Shaping a minibinder for a bacterial nucleotidyltransferase domain protein

The starting design is a helical minibinder of 63 residues, modelled against a bacterial polymerase beta nucleotidyltransferase domain-containing protein. All structures and binding outcomes here come from computation, not experiment.

Starting design: MTEEEIDKKAEEIYEDLQNKMTPEEQKEFLKKNFGLSDEFLEVFAMFPAEQIIIYLRFLLRRR

Target: MEADQAELFIEITSFFNKAKIPYMITGAWSAIFYGRPRASHDIDFVVELYNQDTWRVLEALKELPEDFSVQEEDIREAIKIKSVFNIIHLPTLLKIDIWLLKDEEFDRSRFKRRKQVKILGQLMWMVSAEDTILQKLRWYQMGKIEKHLVDAAFVYQIQQKNLDKKYLVSWAEKLKVLDLLKEIKKIKPEDYY

Predicted structure:
């Protein structure tokens, strides 16, 4: 299970690099990277693509191994409305969610702040620790799934002095999650092990 | 421990894990000293030294 996901990260990021698709790893695996080691089947990327990229992306996707399934119509729609499409790895049935970067101030900010990190000896683009916290707080606010709040708390407390606290507060105010940011400072992550 | 002592200890532990232990010894050391699971060890192996050391500092602070 874990080895299968590592191979998928390598294969998908290699494809993005070859096709010159700007991307970052986000979601569960960003919270794992900066915070609590745990398993997750959720594989999430944000990519920067525009309408004029559609034909180029569809041609590049023909180079993916036949092990991967993706619907051309889903890609066309996702690029048009800045939504999401998925790639299914058929042998494992693992779903890889490809989120289109939105034309919003927070999305532009977090994409600019992405970091190049080494995973399994390969350079990959990763969302920042601060933006991992902020996005998890937004997801908790929308869906009230406790895992997102706990993930944010672990990242906050593990990263500690490495976090730009002024940046976090400023964006937490803009995103209307400042109360949640204060709450994760009080959580004892050990209680959720 | 002071933050400086924690930083130094975390780096020493990481170097010992990489240079002085077999995989079996690494697993036993981490389980014994930090209560870490096999799941942690698999994830741990994927990540760069910087993130591993940051996590070891967190564990040392909790002791």
């Amino acid at each position: 299970m874990e080895a299968d996901q590592a191979e998928l990260f390598i294969e998908i990021t290699s494809f993005f690099n070859k096709a010159k698709i700007p991307y970052m790893i986000t979601g569960a695996w960003s919270a794992i990277f900066y915070g609590r080691p745990r398993a997750s089947h959720d594989i999430d990327f944000v990519v920067e693509l525009y309408n004029q990229d559609t034909w180029r992306v569809l041609e590049a996707l023909k180079e993916l191994p036949e092990d991967f399934s993706v619907q051309e119509e889903d890609i066309r729609e996702a690029i048009k409305i800045k939504s999401v499409f998925n790639i299914i790895h058929l042998p494992t049935l693992l779903k890889i969610d490809i989120w289109l970067l939105k034309d919003e101030e927070f999305d532009r900010s977090r994409f600019k702040r992405r970091k190049q990190v080494k995973i399994l000896g390969q350079l990959m683009w990763m969302v920042s620790a601060e933006d991992t916290i902020l996005q998890k707080l937004r997801w908790y606010q929308m869906g009230k799934i406790e895992k997102h709040l706990v993930d944010a708390a672990f990242v906050y407390q593990i990263q500690q002095k490495n976090l730009d606290k002024k940046y976090l507060v400023s964006w937490a105010e803009k995103l209307k999650v400042l109360d949640l940011l204060k709450e994760i400072k009080k959580i004892k992550p050990e209680d959720y092990y | 421990m002071t933050e400086e002592e924690i930083d130094k200890k975390a780096e020493e532990i990481y170097e010992d894990l990489q240079n002085k232990m077999t995989p079996e010894e690494q697993k036993e050391f981490l389980k014994k000293n930090f209560g870490l699971s096999d799941e942690f060890l698999e994830v741990f192996a994927m990540f760069p030294a910087e993130q591993i050391i940051i996590y070891l500092r967190f564990l040392l602070r909790r002791r």

The binder sits mainly on its third and fourth helices. Its Phe40, Val43 and Tyr55 gather around target Pro37, while Phe47, Pro48 and Gln51 cover target Phe33. Binder Phe58 lies against target Phe154, Gln157 and Ile158, and binder Asp7 and Arg62 form salt bridges with target Lys161 and Glu190, respectively.

Every mutation below is in the binder. Each variant is made from, and compared with, the best design so far, called the working design.

Do isoleucine in place of Met46 and tryptophan in place of Tyr55 reduce affinity for the target?

Prediction: Yes, they reduce it sharply. In helix 3, Met46 touches target Ala6, Trp29 and Leu120, with a backbone hydrogen bond to Leu120. Isoleucine reaches only target Met1 and Leu120 and loses that bond. In helix 4, tryptophan keeps the tyrosine's packing but not its hydrogen bond to target Tyr193. Either loss could matter.

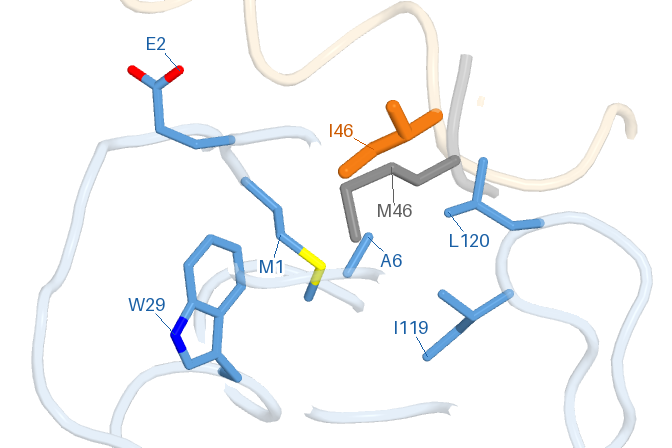
Isoleucine in place of Met46 near target Met1, Ala6, Trp29 and Leu120, with the old side chain gray, the new one orange and target residues blue. In every panel, a dashed line is a polar contact in that particular model; the discussion ignores those that don't recur across predictions.

Could you say whether the binder attaches better with tyrosine in place of Glu39 and leucine in place of Phe47?

Prediction: No, about as before. Tyrosine, in helix 3, adds contact with target Glu2 and Arg38 and shifts a hydrogen bond from the target's Ala39 backbone to that of Arg38. The smaller leucine, in the loop, keeps target Phe33 but loses Ile32. Gain and loss may cancel.

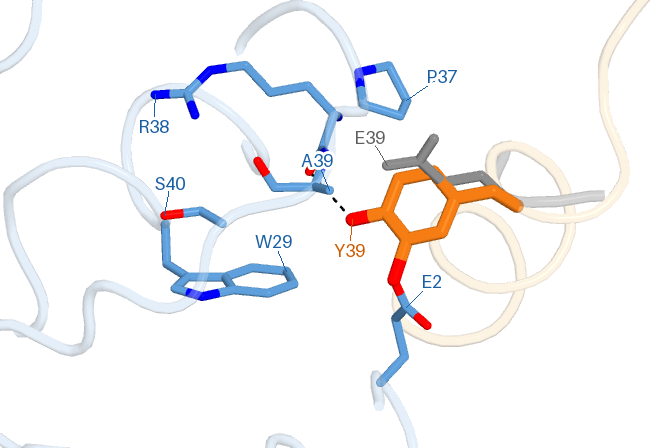
Tyrosine in place of Glu39 near target Glu2, Arg38 and Ala39.

True or false: arginine in place of Gln51 and proline in place of Arg61 would boost affinity?

Prediction: False; affinity falls steeply. Before mutation, Gln51 rests on target Phe33 and Arg61 only grazes target Gln160. The variant cannot be placed reliably, so its contacts are unknown. Proline may disturb helix 4, and arginine may suit the aromatic surface poorly.

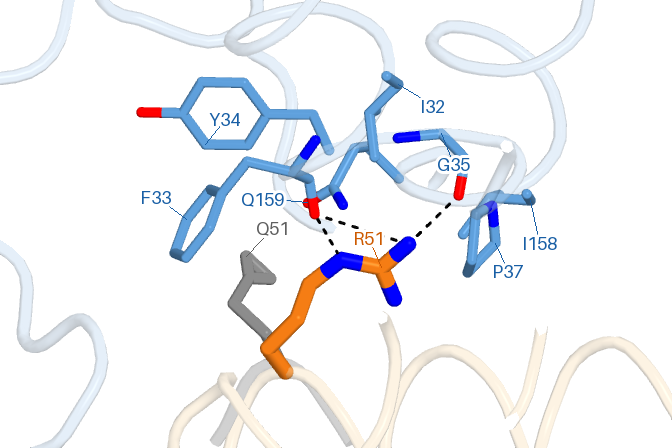
Arginine in place of Gln51 near target Phe33, Tyr34 and Gln159.

Do glutamate in place of Val43 and aspartate in place of Pro48 reduce affinity?

Prediction: Yes, greatly, and no dependable bound arrangement emerges. Val43 in helix 3 and Pro48 in the loop cover target Pro37 and Phe33, respectively. Burying negative charges against these nonpolar rings is probably costly.

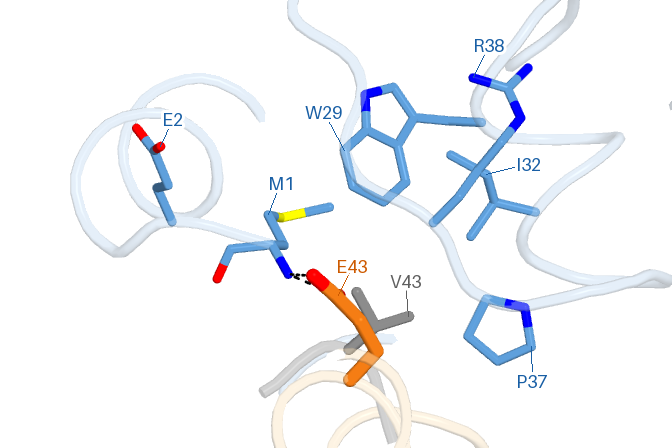
Glutamate in place of Val43 near target Trp29, Ile32 and Pro37.

Does the binder attach better with isoleucine in place of Val43 and alanine in place of Ile54?

Prediction: Yes, it attaches better. Isoleucine, one carbon larger, keeps target Pro37 and also reaches Trp29. Alanine in helix 4 largely withdraws from target Ile158, while binder Tyr55 gains contact with target Arg36. Fuller nonpolar packing at 43 is a plausible cause, though neither mutation is tested alone. Both enter the working design.

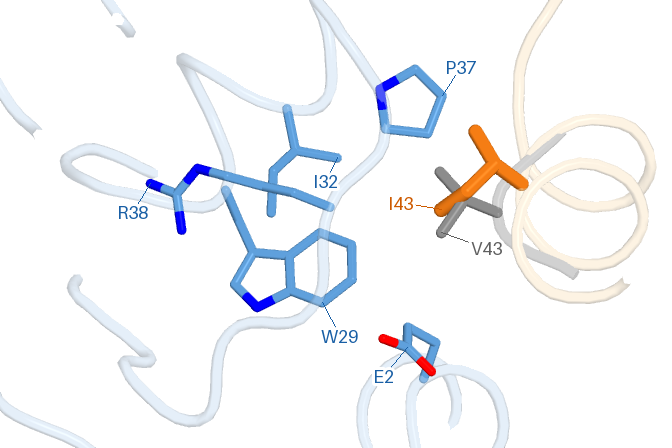
Isoleucine in place of Val43 near target Trp29 and Pro37.

True or false: aspartate in place of Glu11, lysine in place of Glu39, glutamate in place of Phe40 and isoleucine in place of Leu41 would boost affinity?

Prediction: True, affinity goes up, and all four are carried forward. The contacts do not explain why. Lysine keeps target Ala39 but loses the hydrogen bond to it and the contact with target Arg38. Glutamate only brushes target Pro37, and binder positions 11 and 41 make no lasting contact.

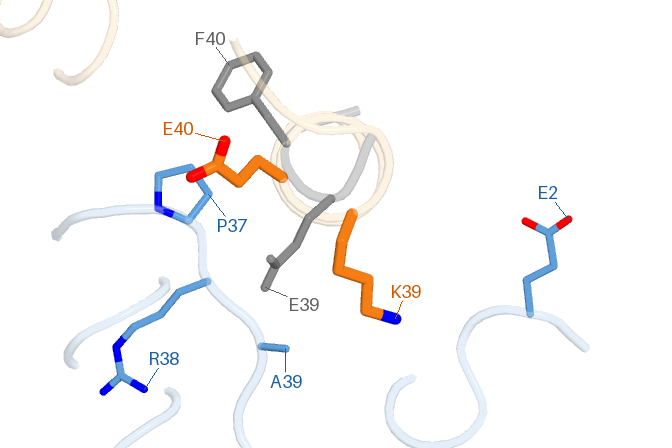
Lysine in place of Glu39 and glutamate in place of Phe40 near target Pro37, Arg38 and Ala39.

Do tyrosine in place of Phe29 and leucine in place of Phe44 reduce affinity?

Prediction: No, they raise it, and both are kept. Position 29, in helix 2, has no steady hold on the target, and either side chain at 44 touches target Pro37, so the cause is unclear. In the resulting working design, binder Glu40 forms a salt bridge with target Arg36, and binder Gln51 hydrogen bonds to target Gln159.

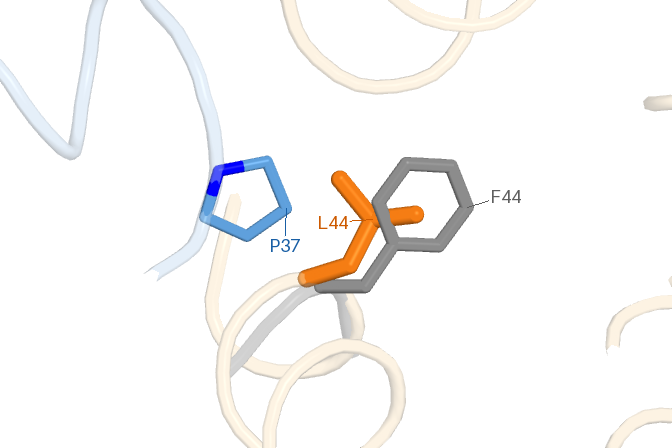
Leucine in place of Phe44 beside target Pro37.

Could you say whether the binder attaches better with tryptophan in place of Gln51 and lysine in place of Arg62?

Prediction: No, it attaches far less well. Tryptophan adds contact with target Tyr34 but gives up the hydrogen bond to target Gln159. Lysine preserves the salt bridge with target Glu190 but not arginine's hydrogen bond to target Gln157. Extra bulk apparently cannot replace these polar links.

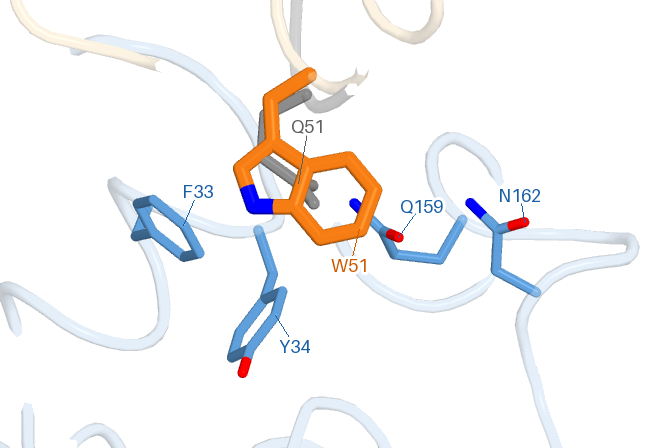
Tryptophan in place of Gln51 near target Phe33, Tyr34 and Gln159.

True or false: tyrosine in place of Lys39, methionine in place of both Glu40 and Gln51, and lysine in place of Phe58 would boost affinity?

Prediction: False; affinity drops greatly, and the binder's placement becomes uncertain. Methionine cannot reproduce the salt bridge with target Arg36 and is a poor hydrogen bond partner for target Gln159. Lysine brings a charge where a ring meets target Phe154 and Ile158. Any of these could contribute.

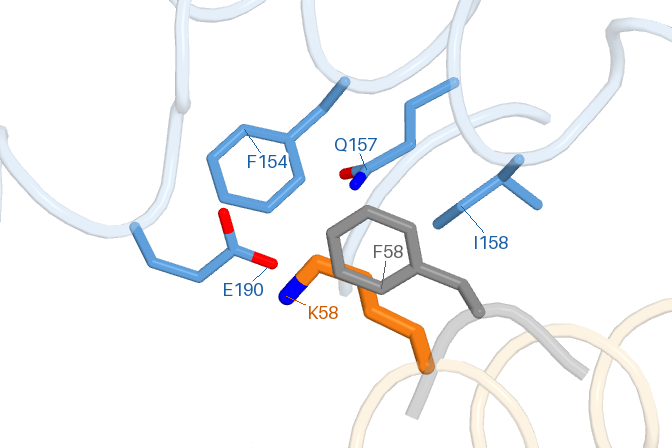
Lysine in place of Phe58 near target Phe154, Gln157 and Ile158.

Do proline in place of Leu44 and arginine in place of Gln51 reduce affinity?

Prediction: Yes, by a wide margin. Proline still touches target Pro37 but may distort helix 3, where binder Glu40 loses that same contact. Arginine lies against target Phe33 and Tyr34 without bonding to Gln159. A new contact between binder Pro48 and target Lys118 does not appear to compensate.

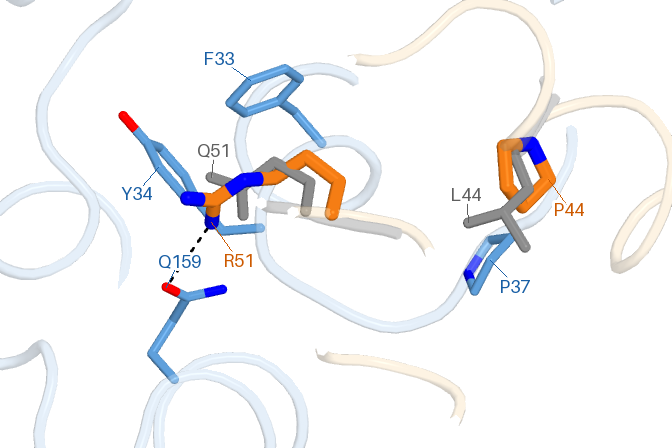
Arginine in place of Gln51 and proline in place of Leu44 near target Phe33, Tyr34, Pro37 and Gln159.

Does the binder attach better with isoleucine in place of Glu42, glutamate in place of Pro48, phenylalanine in place of Gln51 and threonine in place of Arg61?

Prediction: No, much less well. Glutamate at 48 leaves target Phe33 to hydrogen bond with the backbone of target Lys118. Phenylalanine meets target Phe33 and Tyr34 but cannot bond to Gln159. Binder positions 39, 42 and 61 lose their contacts, and binder Arg57 comes close to target Lys161, where like charges may repel.

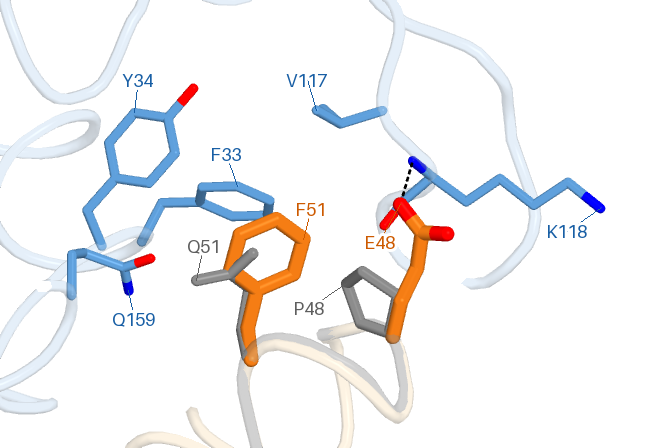
Phenylalanine in place of Gln51 and glutamate in place of Pro48 near target Phe33, Tyr34 and Lys118.

True or false: tyrosine in place of Glu40 and leucine in place of Glu42 would boost affinity?

Prediction: False; affinity goes down. Tyrosine spreads over target Arg36, Pro37 and Arg38 but forfeits the salt bridge, which may be worth more. Leucine loses a faint contact with target Met1, and binder Lys39 leaves target Ala39.

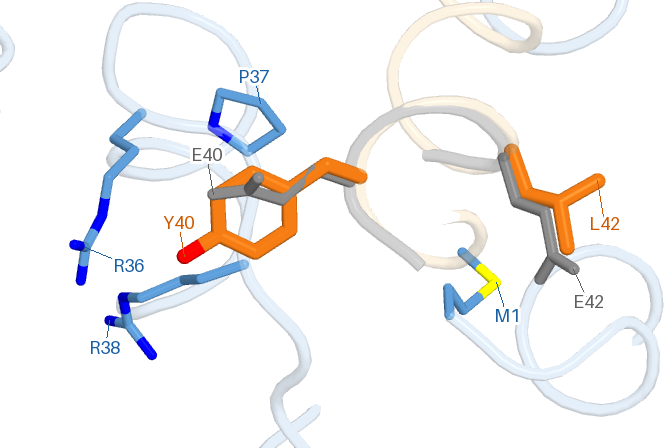
Tyrosine in place of Glu40 and leucine in place of Glu42 near target Met1, Arg36, Pro37 and Arg38.

Do tyrosine in place of Phe58 and glutamine in place of Arg62 reduce affinity?

Prediction: No, they leave it about as is. Tyrosine keeps the ring's packing and adds a hydrogen bond to target Glu190. Glutamine loses the salt bridge to that residue and the hydrogen bond to target Gln157. The effects may balance, or both may be small. Neither mutation is kept.

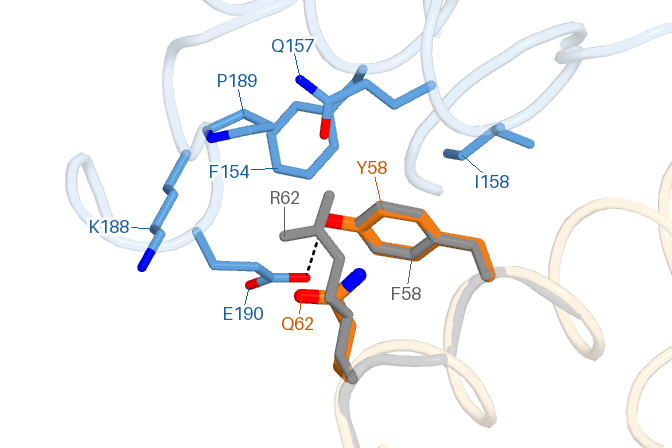
Tyrosine in place of Phe58 and glutamine in place of Arg62 near target Phe154, Gln157 and Glu190.

Could you say whether the binder attaches better with methionine in place of Ile43, histidine in place of Phe47, glutamate in place of Tyr55 and proline in place of Arg62?

Prediction: No, it attaches far less well, with no trustworthy placement. The original residues at 43, 47 and 55 together cover target Trp29, Ile32, Phe33, Pro37 and Ile158. Histidine and glutamate probably suit this nonpolar surface poorly, and proline cannot supply arginine's polar links.

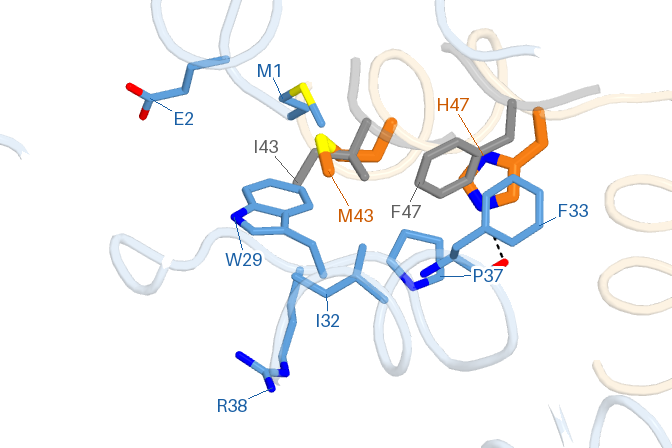
Methionine in place of Ile43 and histidine in place of Phe47 near target Trp29, Ile32, Phe33 and Pro37.

True or false: glutamine in place of Glu40, tryptophan in place of Glu42, leucine in place of Phe47 and valine in place of Gln51 would boost affinity?

Prediction: False; affinity falls sharply, and the complex is too uncertain to show new contacts. Leucine at 47 is tolerated in an earlier variant, so suspicion falls more on the lost charge facing target Arg36, the lost partner for target Gln159, or the bulk at 42.

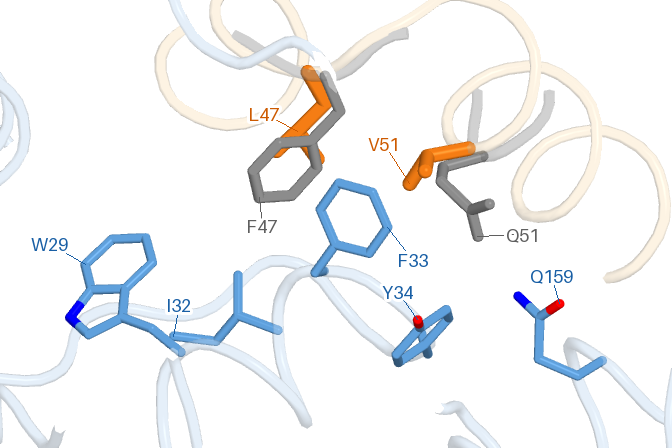
Leucine in place of Phe47 and valine in place of Gln51 near target Ile32, Phe33 and Gln159.

Do leucine in place of Ala54 and tyrosine in place of Phe58 reduce affinity?

Prediction: No, it stays about level. Leucine reaches target Asn162, tyrosine again hydrogen bonds to target Glu190, and binder Lys39 gains a salt bridge with target Glu2. These extra contacts bring no clear benefit, and the working design stands.

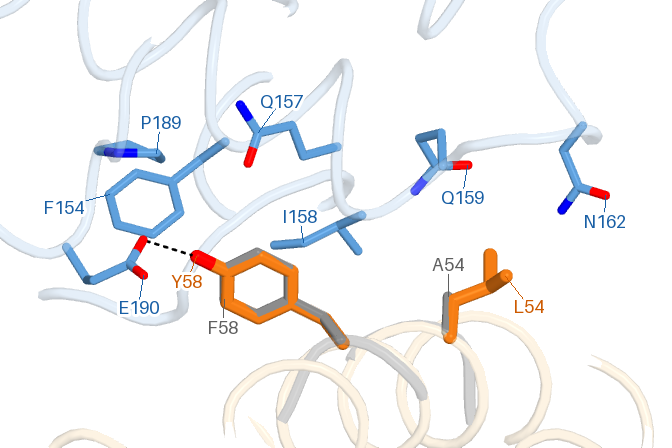
Tyrosine in place of Phe58 and leucine in place of Ala54 near target Phe154, Asn162 and Glu190.

The best design overall carries Asp11, Tyr29, Lys39, Glu40, Ile41, Ile43, Leu44 and Ala54. It is predicted to bind far better than the start, with a confidently modelled interface.

Final design: MTEEEIDKKADEIYEDLQNKMTPEEQKEYLKKNFGLSDKEIEILAMFPAEQIIAYLRFLLRRR

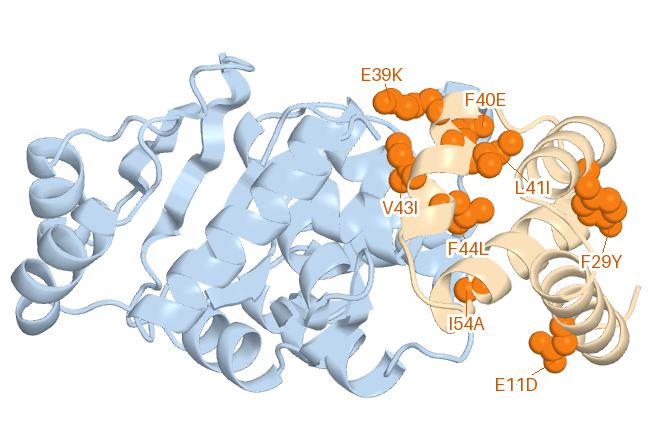
The whole final complex, with the target pale blue, the binder pale orange and side chains that differ from the start as orange spheres.

The predictions favor a nonpolar center. Binder Ile43, Leu44 and Tyr55 surround target Pro37, with Ile43 also reaching target Trp29. Binder Met46 holds target Leu120, and binder Phe47 and Pro48 cover target Phe33. An aromatic ring at 58, phenylalanine or tyrosine, suits target Phe154 and Ile158.

Around that center, they favor matched polar partners: glutamate at 40 for target Arg36, glutamine at 51 for target Gln159, and arginine at 62 for target Gln157 and Glu190, although glutamine at 62 is tolerated alongside tyrosine at 58. Every variant that replaces binder Gln51 fares far worse, but each carries other mutations, so its importance remains an inference. With the same caution, the predictions argue against charges on the nonpolar patches, proline in the contacting helices, and larger side chains that gain contact at the price of a hydrogen bond or salt bridge.